Stepwise Mutation of a Nanobody Against a DUF5666 Domain

The target is a DUF5666 domain-containing protein from Corallococcus llansteffanensis; the sequence shown may be one domain of it. The binder is a nanobody, a single antibody domain that meets its target through three loops, CDR1, CDR2 and CDR3, and sometimes through its framework. Both chains are numbered sequentially from their first residue.

Target sequence: MPLETPDFYGTVTMAEGQGFTVRDDDGVERPFVVAPTTRILRDGKRVARAQLHEGVQVHTTYGERLGTWVATDVEIYSGTPSRDLTAAAAPAKR

Starting nanobody: QVQLVETGGGLVQPGGSLRLSCTASGFTFSGAMMTWYRQAPGKQRELVAVINEEYGLINYTDSVRGRFTISRDNTKNMVYLQMNSLKPEDTAVYYCNVGISSSWGQGTQVTVSS

Modelled complex:
């Protein structure tokens, strides 16, 4: 029973046009859409879409629309995510 | 009941071409994000190409950019992958998918060998 907004952690592997892809630590790659409503954040502040490029680490929250994962928020981080206070590897489920 | 049926694979020499097709059903096809993935023996499944015309999105993984072309025909509920200048490292089972589905078809084998 999904009670919360779906999310996905990983490293951006492609970013062009209205889309980007993210690969998680298990090697799962997922494509996302950047809609006009998508917020791209660094340290809690909105940043330009150009900051979303191959190699950055992101925490993506998304919705599902007609067979498409549409990003709601994309938080760019380095090392540990800025809002993630739990141990990264231990009990995390994706 | 998402169903995805991949066809068009085969054995081809290096430098050759193949066109893969994907017949899709069980979801609203128009506007959906359609993808091609591949999985070589002993490797993780990797994304190859993505298309979503609602957002003007067409992207490829770097190793195939300029050689592969994803396209779709919404009147036939089909997705295609045109593969040119094939290399031995393109050998894999190819799968299509829709962005939200965890269901996979059987895939279609592409083997590039002299």
């Amino acid at each position: 029973m999904p009670l919360e907004t779906p999310d996905f952690y990983g490293t951006v592997t492609m970013a062009e046009g209205q889309g980007f892809t993210v690969r998680d630590d298990d090697g799962v790659e997922r494509p996302f859409v950047v809609a006009p409503t998508t917020r791209i954040l660094r340290d809690g502040k909105r940043v330009a879409r150009a900051q979303l490029h191959e190699g950055v680490q992101v925490h993506t929250t998304y919705g599902e629309r007609l067979g498409t994962w549409v990003a709601t928020d994309v938080e760019i981080y380095s090392g540990t995510p800025s809002r993630d206070l739990t141990a990264a590897a231990a009990p995390a489920k994706r | 009941q998402v169903q995805l049926v991949e066809t068009g694979g085969g054995l081809v020499q290096p430098g050759g071409s193949l066109r893969l097709s994907c017949t899709a059903s069980g979801f609203t096809f128009s506007g959906a994000m359609m993808t091609w993935y591949r999985q070589a023996p002993g490797k993780q499944r990797e994304l190859v190409a993505v298309i979503n015309e609602e957002y003007g999105l067409i992207n490829y993984t770097d190793s195939v950019r300029g050689r592969f072309t994803i396209s779709r025909d919404n009147t036939k509920n089909m997705v295609y992958l045109q593969m040119n200048s094939l290399k031995p490292e393109d050998t894999a089972v190819y799968y299509c998918n829709v962005g939200i589905s965890s269901s996979w078809g059987q895939g279609t084998q592409v083997t590039v060998s002299s």

In the starting model, the nanobody sits over neighboring strands and loops of the target. From CDR1, M33 packs on target P31, V33 and T68. From CDR2, V50 packs on P31, Y55 on V33 and V70, L57 on G19, and N59 on M14, while N52 hydrogen-bonds to T68. From CDR3, V98 and G99 meet G67, and I100 lies against E64, G67 and W69. The framework helps too: Y37 and L47 reach E29, and R65 forms a salt bridge with E16.

All structures here are computer models, and the binding outcomes are predictions drawn from those models, not measurements. Each trial changes the parent sequence, meaning the best design so far, and a mutation is carried forward only if it improves on that parent.

Trial 1. The first mutation is L57I, in CDR2. Predicted affinity is much higher, so I57 joins the parent sequence. L57 packs on target G19; I57 keeps that contact and adds Q18. Nearby, binder Y55 also comes to pack on Q18, and T35 on P31. Isoleucine is as greasy as leucine but branches closer to the backbone, a shape that may suit this shallow spot better.

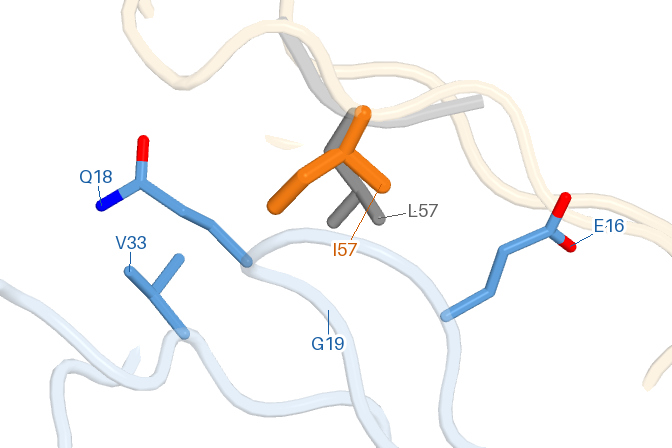
L57I in close-up, with the old side chain gray, the new one orange, and target residues E16, Q18, G19 and V33 blue. Here and below, any dashes link polar atoms that lie close in one sampled model; only those that persist from model to model count as bonds in the text.

Trial 2. Y55F removes only the hydroxyl from a CDR2 tyrosine. The variant is predicted to bind much more weakly, and Y55 stays. In the parent, Y55 packs on target Q18 and V33; F55 packs on V33 and V70 instead, giving up Q18. The ring alone seems not to be enough here, perhaps because the hydroxyl suits the polar surroundings near Q18.

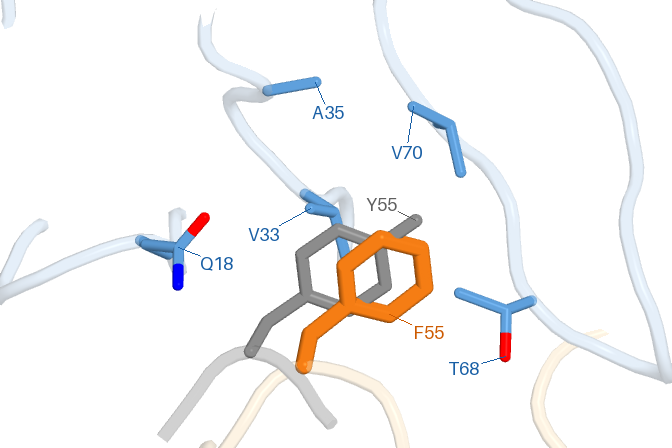
Y55F in close-up, with target residues Q18, V33, A35, T68 and V70.

Trial 3. Position 57 is tested again with I57T. Computed binding goes down sharply, so the parent sequence keeps I57. The isoleucine packs on target Q18 and G19, whereas the model cannot place the threonine variant with confidence, leaving no reliable contacts to compare. Threonine also branches near the backbone, so branching alone is not sufficient; its smaller, more polar side chain probably offers less greasy surface.

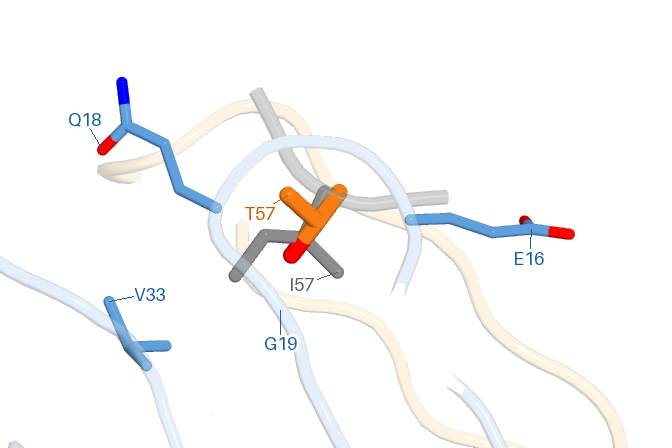
I57T in close-up, with target residues E16, Q18, G19 and V33.

Trial 4. Y55T replaces the same tyrosine with a small side chain that has a hydroxyl but no ring. It is expected to be a much weaker binder, and the parent sequence is unchanged. Y55's packing on target Q18 and V33 has no dependable counterpart, because the variant's binding position is uncertain. Taken with Y55F, this suggests that neither the ring nor a hydroxyl is enough by itself.

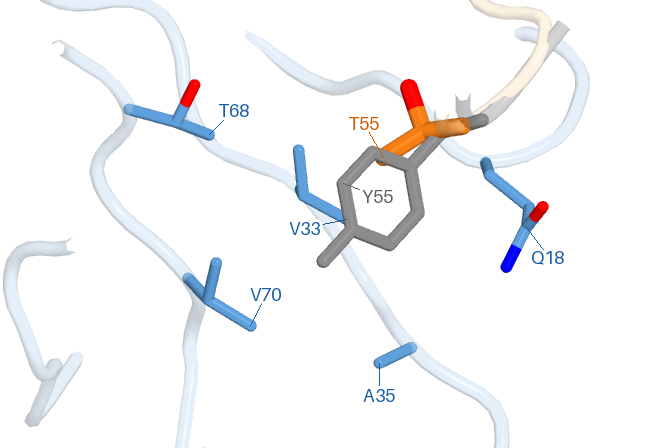
Y55T laid onto the earlier design's pose, with target residues Q18, V33, A35, T68 and V70.

Trial 5. A32L enlarges a small CDR1 residue. Predicted binding is much weaker, and A32 is retained. A32 packs on target G67, but L32 makes only slight contact with L66. Elsewhere, the backbone of M33 loses its hydrogen bond to T68 and Y55 loses Q18; a new backbone hydrogen bond from binder R45 to target R23 does not make up for this. The extra bulk may be hard to accommodate beside G67.

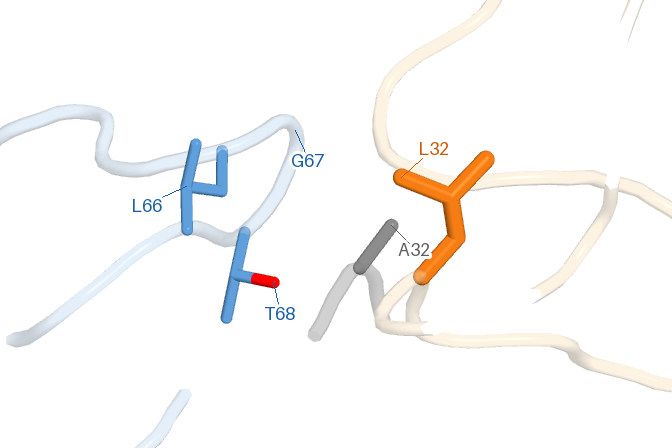
A32L in close-up, with target residues L66, G67 and T68.

Trial 6. In CDR3, G99L puts a large greasy side chain where there was none. Computed binding goes down by a wide margin, so G99 remains. In the parent, G99 pairs with target G67 through a backbone-to-backbone hydrogen bond. The leucine variant has no well-defined placement in the model, so the fate of that bond is unclear. Bulk is a plausible problem, since glycine leaves room for the two chains to approach.

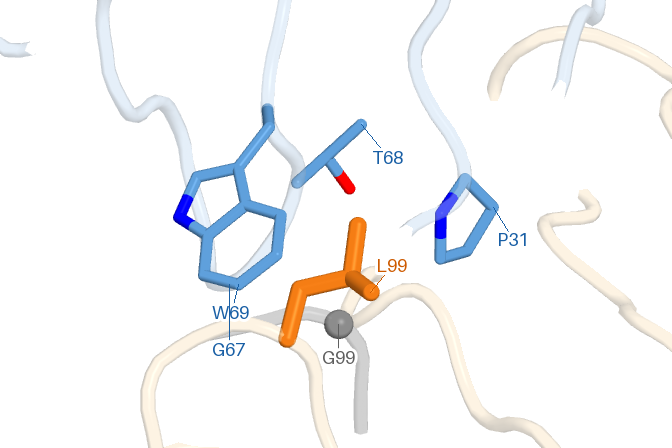
G99L in close-up, with target residues P31, G67, T68 and W69.

Trial 7. V50N swaps a greasy CDR2 side chain for a polar one of similar size. The variant is predicted to bind more weakly, and V50 stays in the parent sequence. V50 packs on target P31; N50 only grazes P31, M14 and T21, and binder T35 loses its own packing on P31. An amide is probably a poor partner for the nonpolar face of a proline.

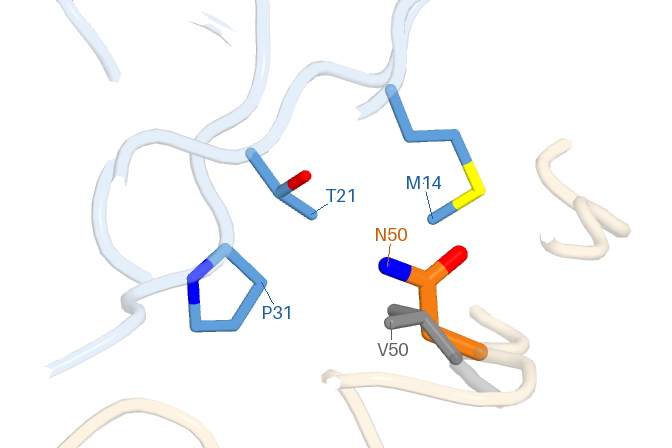
V50N in close-up, with target residues M14, T21 and P31.

Trial 8. I100T makes a CDR3 side chain smaller and more polar. Predicted affinity is higher, and T100 enters the parent sequence alongside I57. The contacts do not explain the gain: both I100 and T100 pack on target E64, G67, T68 and W69. One possibility is that threonine, part greasy and part polar, is better matched to this mixed patch.

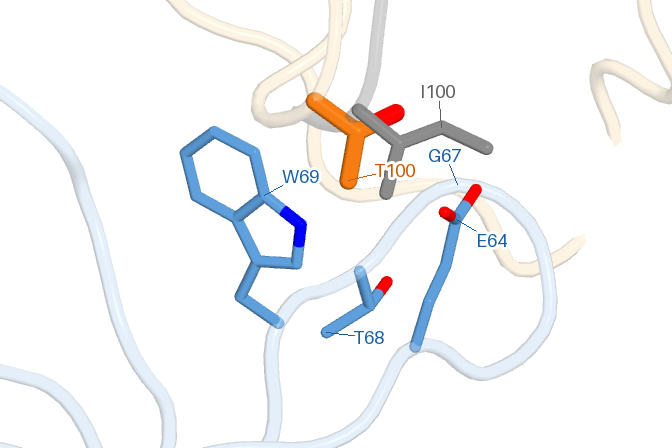
I100T in close-up, with target residues E64, G67, T68 and W69.

Trial 9. Y55P removes both the ring and the hydroxyl, and adds proline's rigid backbone. It is expected to be a much weaker binder, so Y55 is kept once more. The parent's packing on target Q18 and V33 cannot be compared with that of P55, whose pose is not predicted reliably. The loss of the tyrosine side chain is a likely factor, though proline's stiffness could also contribute.

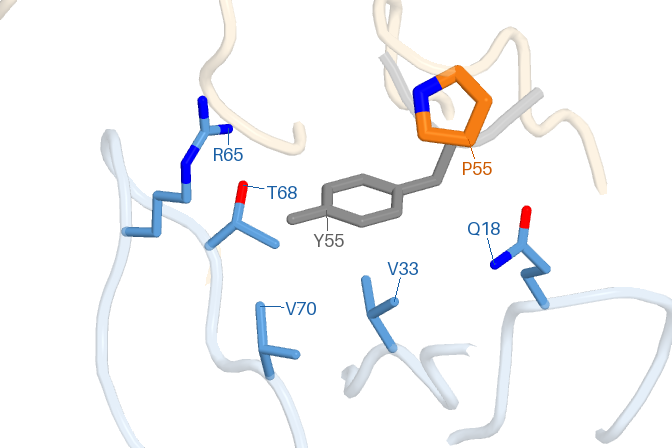
Y55P laid onto the earlier design's pose, with target residues Q18, V33, R65, T68 and V70.

Trial 10. G99T places a medium-sized, branched side chain at the CDR3 glycine. Predicted binding is weaker, though the drop is smaller than with leucine, and G99 stays. Locally, T99 gains packing on target P31 and W69, which G99 touches only lightly. Farther off, Y37 loses its contacts with E29, including a hydrogen bond to that residue's backbone, and binder E46 comes close to the like-charged E29. The added bulk may be shifting the nanobody slightly.

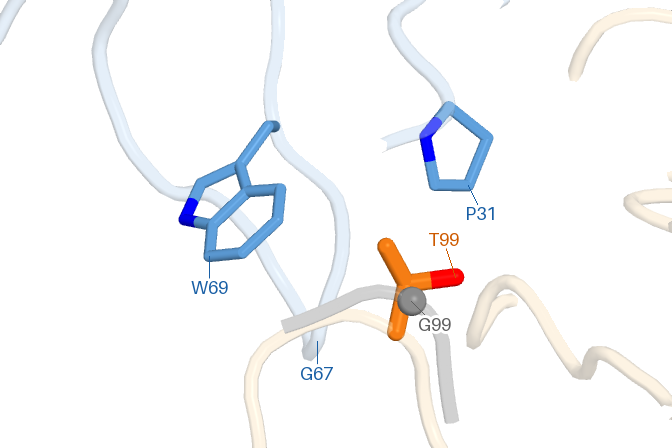
G99T in close-up, with target residues P31, G67 and W69.

Trial 11. N52Y replaces a compact polar CDR2 residue with a large aromatic one. Computed binding falls steeply, and the parent sequence keeps N52. The asparagine side chain hydrogen-bonds to target T68, while the tyrosine variant gives no trustworthy pose. Tyrosine can also form hydrogen bonds, so its much greater size is the likelier difficulty.

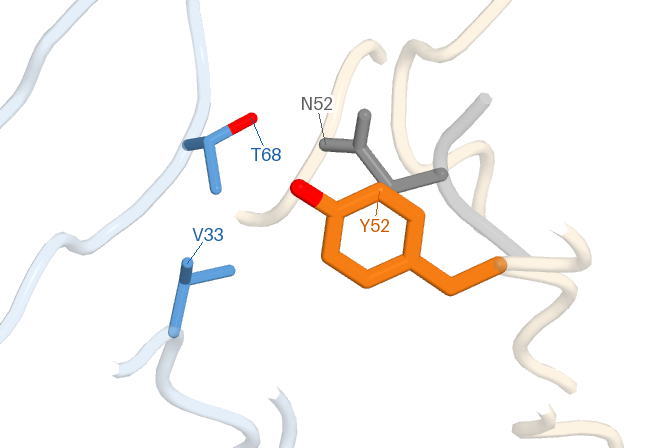
N52Y in close-up, with target residues V33 and T68.

Trial 12. N59K brings a long, positively charged side chain into CDR2. The variant is predicted to bind much more weakly, and N59 remains. N59 packs on target M14 and E16 and hydrogen-bonds to the backbone of E16; K59 retains only M14. Around it, T35 loses P31, Y37 loses its packing on E29, and the backbone bond to G67 passes from M33 to G99. A positive charge near E16 might have seemed helpful, but it does not replace asparagine's hydrogen bond in the model.

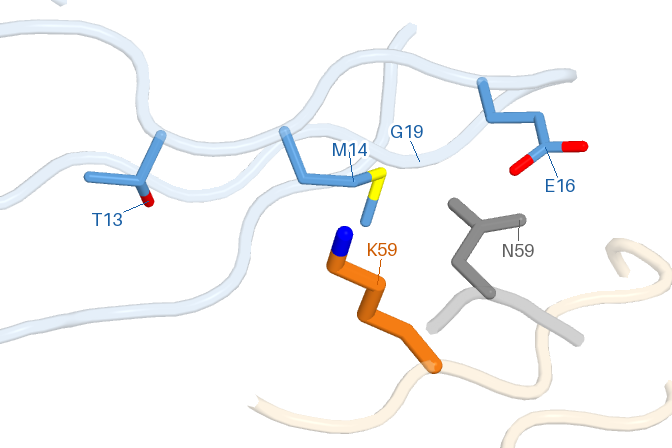
N59K in close-up, with target residues T13, M14, E16 and G19.

Trial 13. G99A adds just a methyl group at the CDR3 glycine. Predicted affinity is higher, and A99 joins I57 and T100 in the parent sequence. G99 only brushes target P31, G67 and W69, whereas A99 packs on P31. Binder T35 and L47 both give up their packing on P31, so the gain is not free. A small nonpolar side chain may suit P31 without the crowding that larger ones risk.

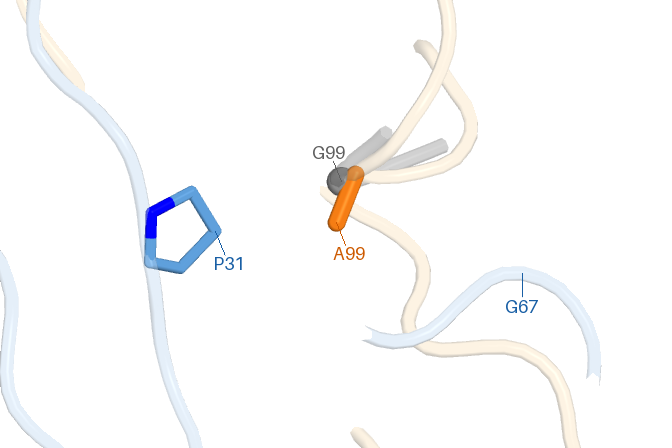
G99A in close-up, with target residues P31 and G67.

Trial 14. E54D shortens an acidic CDR2 side chain while keeping its charge. Predicted affinity is essentially unchanged, so the parent sequence stands. Binder E54 forms a salt bridge with target R65, and D54 makes no steady contact, probably because it is shorter. N59 also loses its packing on E16, while L47 gains P31. The salt bridge therefore appears to add little to the prediction.

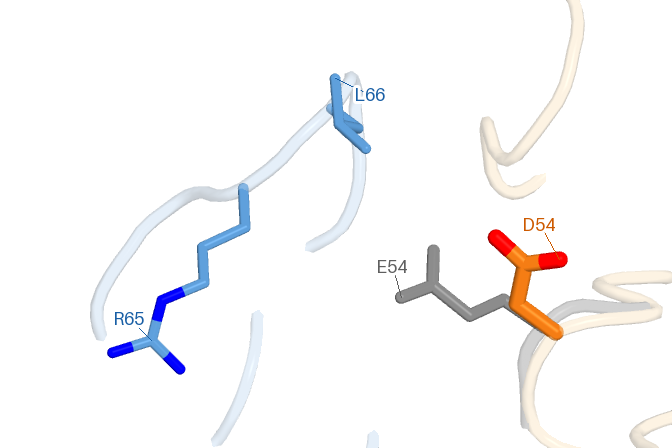
E54D in close-up, with target residues R65 and L66.

Trial 15. N59Y tests a large aromatic side chain at position 59. It is expected to be a weaker binder, and N59 is kept. Y59 packs on target M14 and T21 but gives up E16, including the hydrogen bond to its backbone. Y37 also loses packing on E29, and L47 its backbone hydrogen bond there. As with lysine, more reach does not compensate for losing asparagine's polar link to E16.

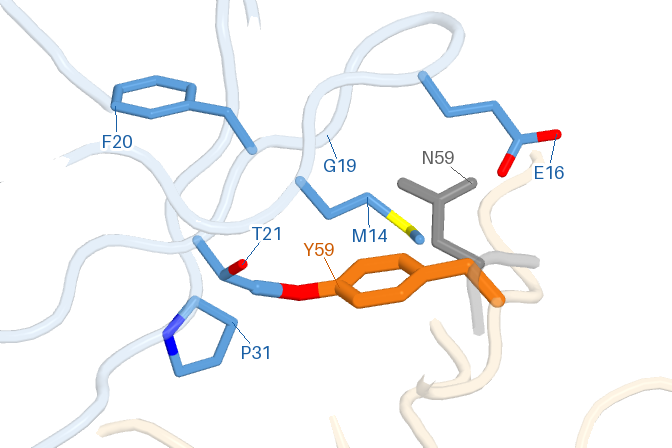
N59Y in close-up, with target residues M14, E16, G19, F20, T21 and P31.

Trial 16. M33L exchanges one greasy CDR1 side chain for another. Predicted binding is weaker, and M33 stays. The contacts at this position are the same before and after: packing on target P31 and T68, with backbone hydrogen bonds to G67 and T68. L47 gains P31, but N52 loses its hydrogen bond to T68, which may account for part of the decline.

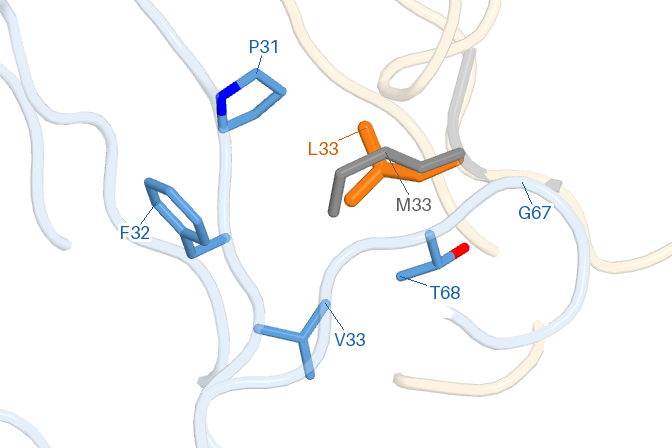
M33L in close-up, with target residues P31, F32, V33, G67 and T68.

The best design overall is the parent sequence after G99A. It carries L57I, I100T and G99A, and its predicted affinity is much higher than that of the starting nanobody.

Final nanobody: QVQLVETGGGLVQPGGSLRLSCTASGFTFSGAMMTWYRQAPGKQRELVAVINEEYGIINYTDSVRGRFTISRDNTKNMVYLQMNSLKPEDTAVYYCNVATSSSWGQGTQVTVSS

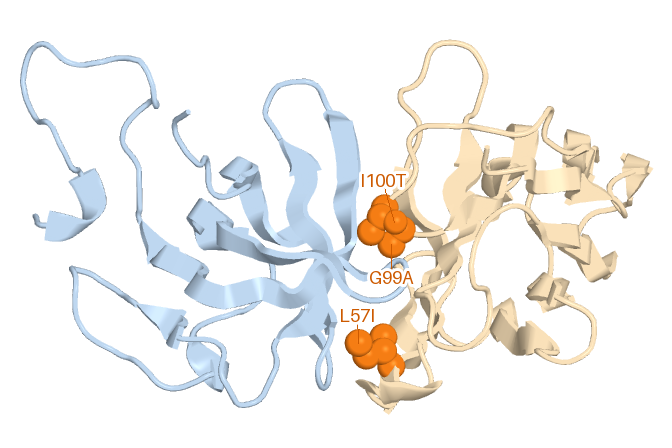
The whole final complex, with the target pale blue, the binder pale orange, and the side chains that differ from the start shown as orange spheres.

What this target wants from a binder, as far as the predictions go, is a close fit with the right polarity at each point. Position 57 favors isoleucine against Q18 and G19; leucine is weaker and threonine much weaker. Position 55 favors a full tyrosine beside Q18 and V33, since phenylalanine, threonine and proline all fall well short. Position 50 favors greasy valine over polar asparagine against P31.

Polar side chains matter where they hydrogen-bond. The predictions favor asparagine at 52, facing T68, and at 59, facing the backbone of E16; the larger replacements tried there, tyrosine at both and lysine at 59, all do worse.

Near G67 and P31, small is safer. Alanine is preferred at 32 over leucine, and at 99 over glycine, threonine and leucine. Threonine is favored over isoleucine at 100, beside E64, G67, T68 and W69, though the contacts do not show why. Methionine at 33 beats leucine, again for reasons only partly visible. At 54, glutamate and aspartate are predicted to do about equally well, so the salt bridge to R65 looks dispensable.

The framework contacts of Y37 and L47 with E29, and of R65 with E16, are part of the final model but were never tested by mutation, so their importance remains open. The main things to avoid are bulk beside G67, polar groups against P31, and any swap at 59 that gives up the link to E16.